Engineer: Which surface does this antibody Fv cover on its target, the CRISPR-associated endoribonuclease Cas2 from Bacillota?

The target sequence is: MKHFIITYDIKDDKRRSAIYKTLRNYAIPVQLSVFEACLKEENYIMLRYKLERLMRKNEDSIIFYRQCSRCEEDIIRLGASPEPFSDGIYIV

The starting Fv is: VH: QVQLQQSGPRLVRPSQTLSLTCAISGDSISSLLQARSWIRQSPSRGLEWLGRTFPLMEGENDYAVSVKSRITVNPDTSRNQFTLQLNSVTPEDTALYYCARSKIASGDFEIWGQGTLVTVSS VL: QSALTQPASVSGSPGQSITISCTGTSSDSLDNHDVSWYQQHPDKAPKVLLYENNGRYSGVSSRFSGSKSGNTASLTISGLQAEDQADYHCSSLSYDELHVFGGGTKLTVL

Predicted structure:
Amino acid sequence: MKHFIITYDIKDDKRRSAIYKTLRNYAIPVQLSVFEACLKEENYIMLRYKLERLMRKNEDSIIFYRQCSRCEEDIIRLGASPEPFSDGIYIV
Amino acid sequence: QVQLQQSGPRLVRPSQTLSLTCAISGDSISSLLQARSWIRQSPSRGLEWLGRTFPLMEGENDYAVSVKSRITVNPDTSRNQFTLQLNSVTPEDTALYYCARSKIASGDFEIWGQGTLVTVSS
Amino acid sequence: QSALTQPASVSGSPGQSITISCTGTSSDSLDNHDVSWYQQHPDKAPKVLLYENNGRYSGVSSRFSGSKSGNTASLTISGLQAEDQADYHCSSLSYDELHVFGGGTKLTVL
Repeated sequence: MKHFIITYDIKDDKRRSAIYKTLRNYAIPVQLSVFEACLKEENYIMLRYKLERLMRKNEDSIIFYRQCSRCEEDIIRLGASPEPFSDGIYIV
Repeated sequence: QVQLQQSGPRLVRPSQTLSLTCAISGDSISSLLQARSWIRQSPSRGLEWLGRTFPLMEGENDYAVSVKSRITVNPDTSRNQFTLQLNSVTPEDTALYYCARSKIASGDFEIWGQGTLVTVSS
Repeated sequence: QSALTQPASVSGSPGQSITISCTGTSSDSLDNHDVSWYQQHPDKAPKVLLYENNGRYSGVSSRFSGSKSGNTASLTISGLQAEDQADYHCSSLSYDELHVFGGGTKLTVL
């Protein structure tokens, strides 16, 4: 399992909606343009493929920040931030 | 050394189903980062990608719009092979058919089968 | 017609350099896609030469190089040799068609 923070900056509203819907199949939204994911390798590969098919590389940005398993427990969440993996539930 | 060996009939009648098999040696169909594709080539259309399967990711197949209603690409992990089925063929489906291995990320076709010439006629 | 446009033919003499172009459409520009290049000798399957615009596959001569600027990718063959006589195809992913090839370019070595 690989843990990621996924952030994106998409210039077009239709493209952004499609990217959001795709991410919802693989990850949990934690902020407007931020998702957190816990993925098997094959699902990580497929998510990347689907996102690359949707984005315009010359104007959009999507960043995967890989989190080590120990570093996940050190995440500090202030305010109305959800806790996407608090009970070990895997999404996708 | 990785090789893709194709098999299947060379003559198919109109309205029937074209079925081809691509057997893999020196590599596993279940390798990560790879997709398995079918491509055809004819004088009138050149090279035309038809579809691909992602053997470790069920239900994630991609198909070209031109054949989407008639095509199926299936992995067979137990036999280390994958197949093409193209239903309801017409003479316009006459072509040289290739199977290929591709990288998921970049989509380049790194290894090709030897090709199978399929003629569709009465 | 192919979604990627290539010249139908090019020619060159041994030792010269030649360039083959590959141009996307206005709605599906190569700015957004990596291009791969294939060499195909008569009666043989295509063989991949370049990936990701300019990366060479193992065993491909350094005489083959690639570039991409805007909506046009280029394959350059330097030090042209008789065995370079073949068809050359570009390919990319596509938003509209998922995966596309150019129409192909026949290279004649004079």

Analyst: It covers a helix bearing both hydrophobic and charged side chains, along with the loop that follows. All structures and binding effects here are computed predictions, not experimental measurements. Numbering runs sequentially along each chain, with binder residues marked VH or VL. Each candidate is built on the best design so far, the template, and compared with it.

Engineer: Is predicted binding lost with VH L56S/VL Y95E?

Analyst: Yes, it declines. In the template, VL Y95 in CDR-L3 rests against target R53, M55 and R56 and hydrogen-bonds to the M55 backbone, while VH L56 only grazes target E42. Losing the tyrosine is plausibly the greater cost, but the candidate has no reliable pose and the substitutions cannot be separated.

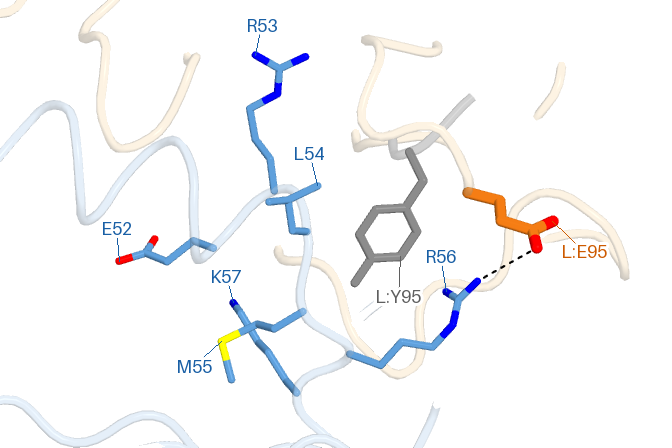
VL Y95E beside target R53, M55 and R56, with the old side chain gray, the new one orange and target residues blue. The close-ups each come from a single predicted structure, whose polar contacts are dashed; the text counts only contacts that most of the models share.

Engineer: Is VH L32A likely to strengthen binding?

Analyst: No, it is predicted to be about neutral, so the template stays. The CDR-H1 leucine lies against target E41 and E42, whereas alanine just brushes E42. The leucine's bulk apparently adds little beside these acidic residues.

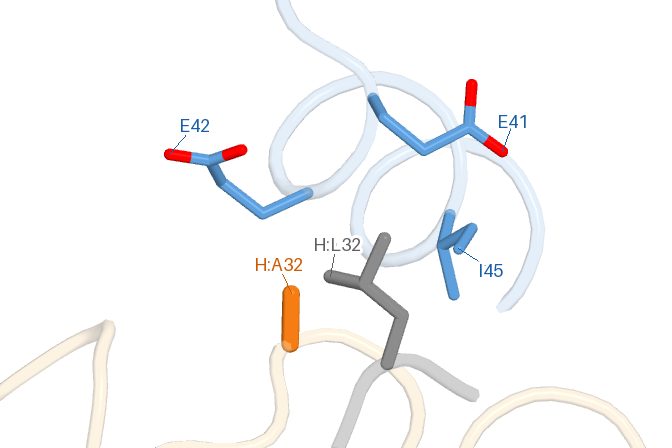
VH L32A beside target E41, E42 and I45.

Engineer: Would VL N32Y leave the Fv binding any differently from the template?

Analyst: Yes, more weakly in the prediction. The CDR-L1 asparagine contacts target R56 and hydrogen-bonds to the backbone of target K57. The tyrosine candidate cannot be placed with confidence, so there are no new contacts to explain the decline.

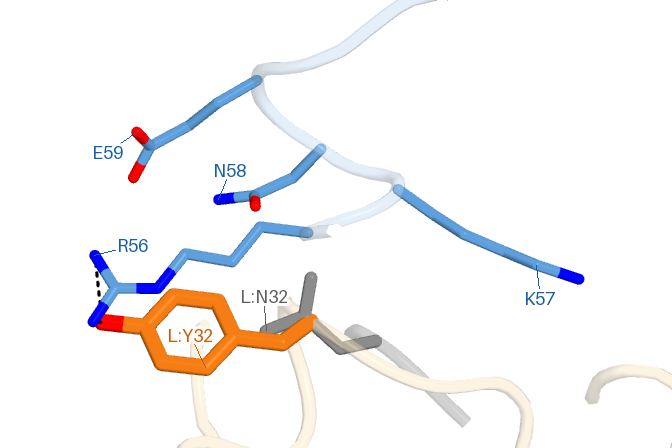
VL N32Y beside target R56, K57 and N58.

Engineer: How should VH A105L rank against the template?

Analyst: Far above it in predicted binding, and it becomes the template. Alanine at this CDR-H3 position hardly reaches target E52, while leucine settles against target I45, R48 and Y49. The larger side chain probably buries nonpolar helix surface that alanine leaves uncovered.

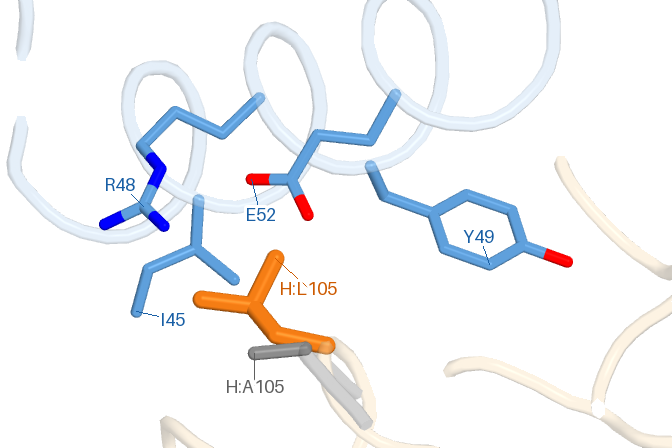
VH A105L beside target I45, R48, Y49 and E52.

Engineer: Does the VH L105V candidate bind more tightly than the template?

Analyst: No, it is predicted to bind less tightly. Valine keeps only the contact with target R48, apparently too short to reach I45 and Y49. The hydrogen bond from VH R52 to target Y49 also goes. New salt bridges, from VH D62 to target R53 and VL D34 to target K57, do not make up the difference.

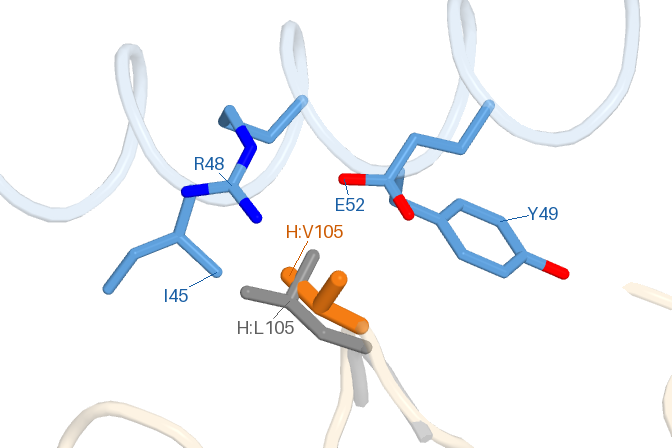
VH L105V beside target I45, R48 and Y49.

Engineer: What happens to binding with VH I104L?

Analyst: It is predicted to fall sharply. Both isomers sit against target I45 and Y49, so the contacts do not explain it. Isoleucine branches closer to the backbone, and that shape may suit this part of CDR-H3 better.

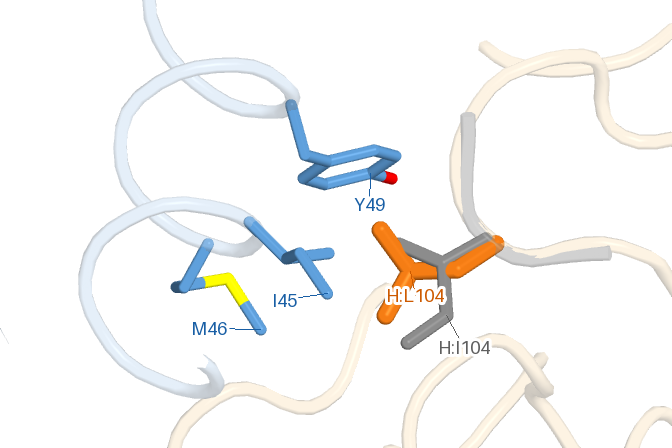
VH I104L beside target I45, M46 and Y49.

Engineer: Is binding lost with VH L33D/R52K?

Analyst: No, predicted binding improves, and both substitutions enter the template. In CDR-H2, VH K52 keeps the arginine's hydrogen bond to target Y49 and also lies against that residue. VH D33 gives up most of the leucine's contact with target I45, while VH I104 gains contact with target M46. The slimmer lysine may fit better, but neither substitution can be credited alone.

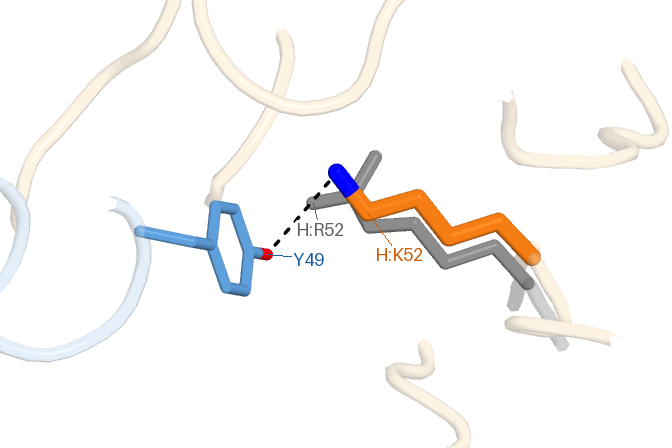
VH R52K beside target Y49.

Engineer: Is VH M57R/L105Y likely to strengthen binding?

Analyst: No, it is expected to weaken it greatly. VH R57 keeps the methionine's contact with target M46 but trades E42 for a hydrogen bond to N43. VH Y105 meets target I45, R48 and Y49, as leucine does. Elsewhere, VH I104 loses target M46 and VL Y95 gains target M55. The ring may crowd the helix, or the charge may suit M46 poorly.

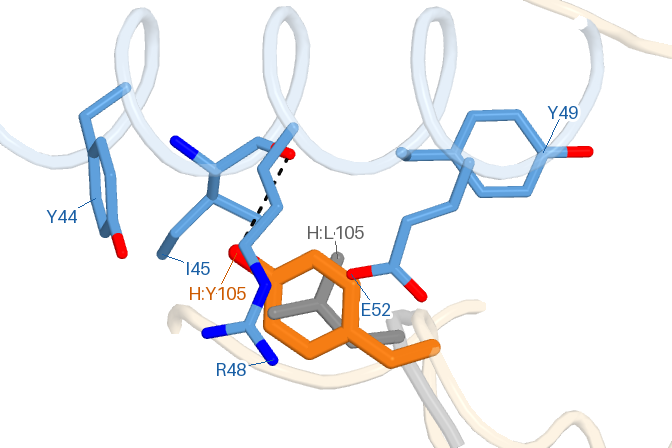
VH L105Y beside target I45, R48 and Y49.

Engineer: Would VH D33K/I104A bind any differently from the template?

Analyst: Yes, far more weakly, as modelled. VH I104 covers target I45, M46 and Y49, whereas alanine only skims I45 and Y49. VH K33 lacks even the aspartate's faint contact, and VH L105 loses target I45. VL N32 and VL Y95 gain contacts on the target loop, but thinner hydrophobic packing probably outweighs them. The charge reversal may also contribute.

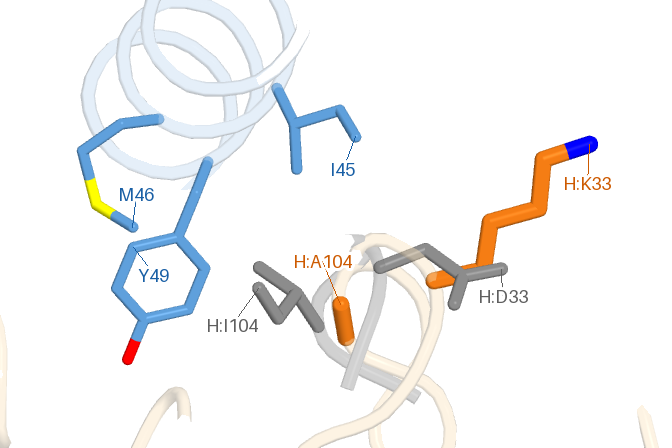
VH D33K/I104A with target I45, M46 and Y49.

Engineer: Where should VH I104M rank against the template?

Analyst: Below it in predicted binding. Methionine touches target I45, M46 and Y49 just as isoleucine does, so the contacts leave the result unexplained. Its more flexible chain may cost more to hold in place.

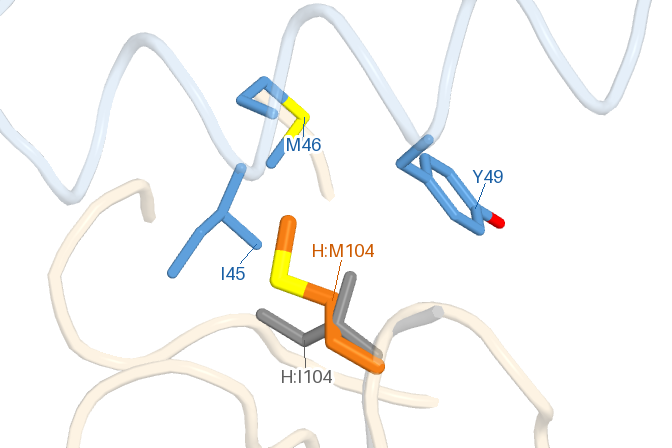
VH I104M beside target I45, M46 and Y49.

Engineer: Does VH I104L/VL N32E bind more tightly than the template?

Analyst: No, much less tightly, by prediction. VH L104 retains target I45 and Y49 but loses M46. Like the asparagine, VL E32 hydrogen-bonds to the target K57 backbone and contacts N58, though its hydrogen bond to N58 is no longer to the backbone. Since VH I104L alone is very costly on an earlier template, it could account for this drop.

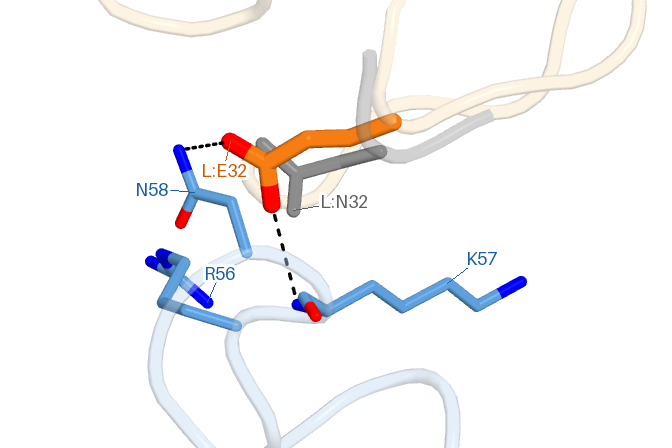
VL N32E beside target R56, K57 and N58.

Engineer: What happens to binding with VH L32A on the current template?

Analyst: It is predicted to go up, and the substitution is carried forward. Here leucine contacts only target E42, while alanine meets both E41 and E42. VH L56 also gains target E42, although VH I104 loses target M46. The smaller residue may let CDR-H1 settle closer. Its neutral result on the starting design suggests that the benefit depends on the intervening substitutions.

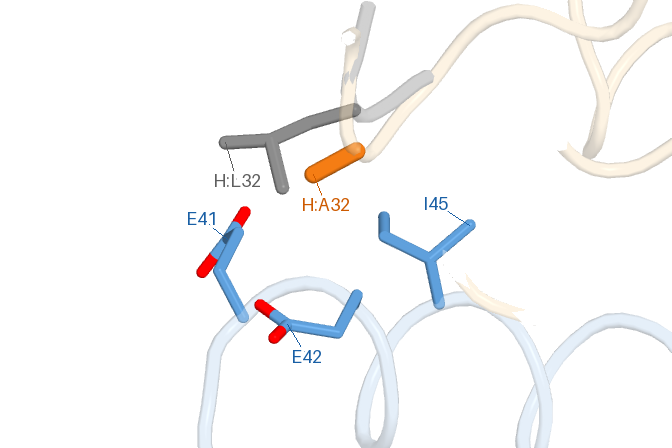
VH L32A with target E41, E42 and I45.

Engineer: Is binding lost with VH L105F/VL Y95G?

Analyst: Yes, modelled binding declines. VH F105 keeps the leucine's partners, target I45, R48 and Y49. VL G95 scarcely reaches target R53 and loses the tyrosine's R56 contact and M55 backbone hydrogen bond. VL S94 gains a backbone hydrogen bond with target R53, but VH A32 and VH L56 lose their contacts at the helix's acidic end. The missing tyrosine is a plausible cause, though it is not isolated.

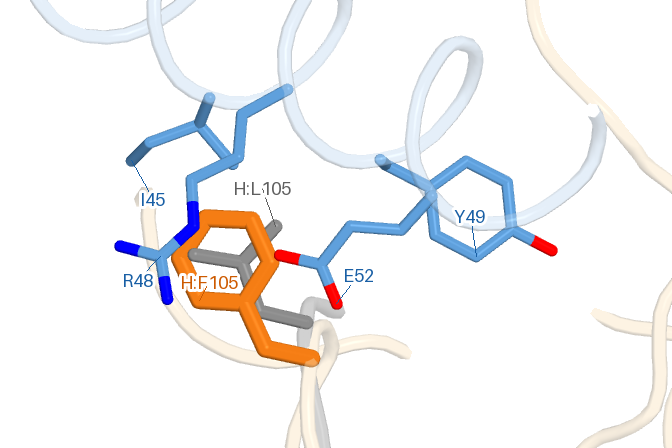
VH L105F beside target I45, R48 and Y49.

Engineer: Is VH A32S/VL N32Y likely to strengthen binding?

Analyst: No, the prediction is about neutral, and the template stands. VH S32 preserves the alanine's contacts with target E41 and E42. VL Y32 leans on target N58, giving up the R56 contact and the backbone hydrogen bonds to K57 and N58. Either those interactions are dispensable here or the serine offsets their loss.

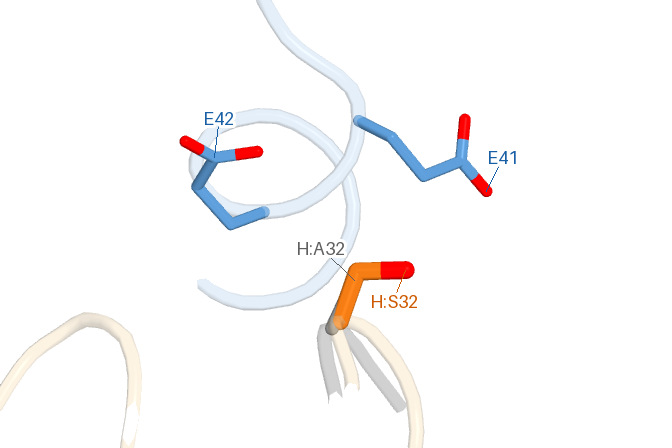
VH A32S beside target E41 and E42.

Engineer: Would VH F54L leave the Fv binding any differently?

Analyst: Yes, it is computed to bind more weakly. The CDR-H2 phenylalanine spans target M46 and Y49, but leucine reaches only M46, suggesting that the ring's contact with Y49 matters. VH A32 also loses target E41, while VL N32 gains packing against target N58.

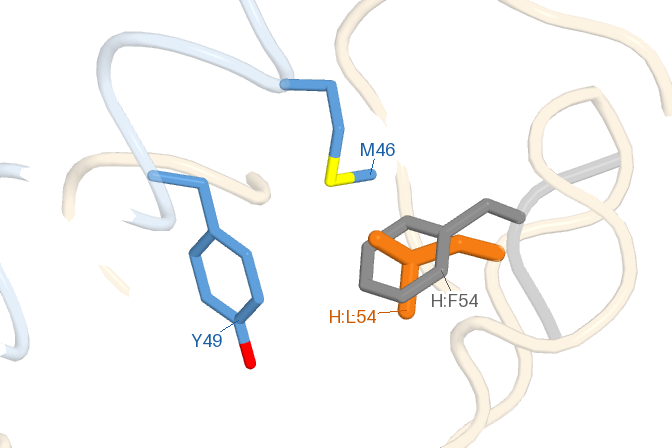
VH F54L beside target M46 and Y49.

Engineer: Which design ranks highest overall?

Analyst: The one carrying VH L32A/L33D/R52K/A105L, with VL unchanged. Its predicted binding is far better than the starting design's, and its interface is modelled with confidence.

Its sequence is: VH: QVQLQQSGPRLVRPSQTLSLTCAISGDSISSADQARSWIRQSPSRGLEWLGKTFPLMEGENDYAVSVKSRITVNPDTSRNQFTLQLNSVTPEDTALYYCARSKILSGDFEIWGQGTLVTVSS VL: QSALTQPASVSGSPGQSITISCTGTSSDSLDNHDVSWYQQHPDKAPKVLLYENNGRYSGVSSRFSGSKSGNTASLTISGLQAEDQADYHCSSLSYDELHVFGGGTKLTVL

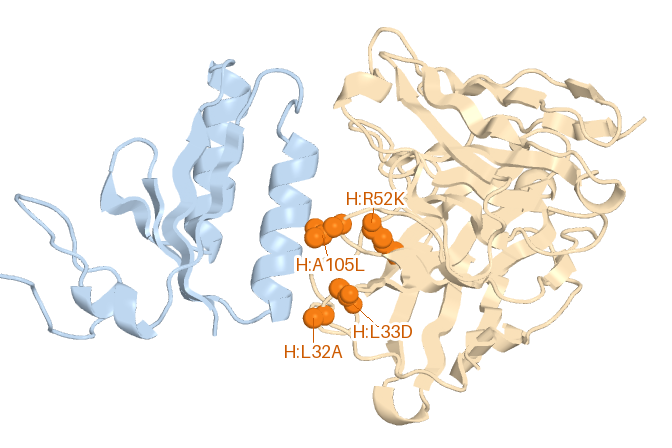
The whole final complex, with the target pale blue, the Fv pale orange and the VH L32A/L33D/R52K/A105L side chains as orange spheres.

Engineer: What does this target want from a binder?

Analyst: The predictions favor closely fitted hydrophobic side chains over target I45, M46 and Y49: isoleucine at VH 104, leucine at VH 105 and phenylalanine at VH 54. Polar contacts surround them, with VH K52 and VH D62 hydrogen-bonding to target Y49 and VH E60 forming a salt bridge with target K50. VH D33 and VH K52 are supported only as a pair, and a small residue at VH 32 is favored once they and VH L105 are present. Toward the target loop, the predictions favor keeping VL Y95 and VL N32, which hydrogen-bond to its backbone, although the tyrosine is never changed alone and the evidence for the asparagine is mixed.

They argue against alanine or valine at VH 105, leucine at VH 54, and even conservative replacements at VH 104. Aromatic residues at VH 105 also fare poorly, though they appear only alongside other substitutions. On this helix, side-chain shape seems to matter as well as hydrophobicity.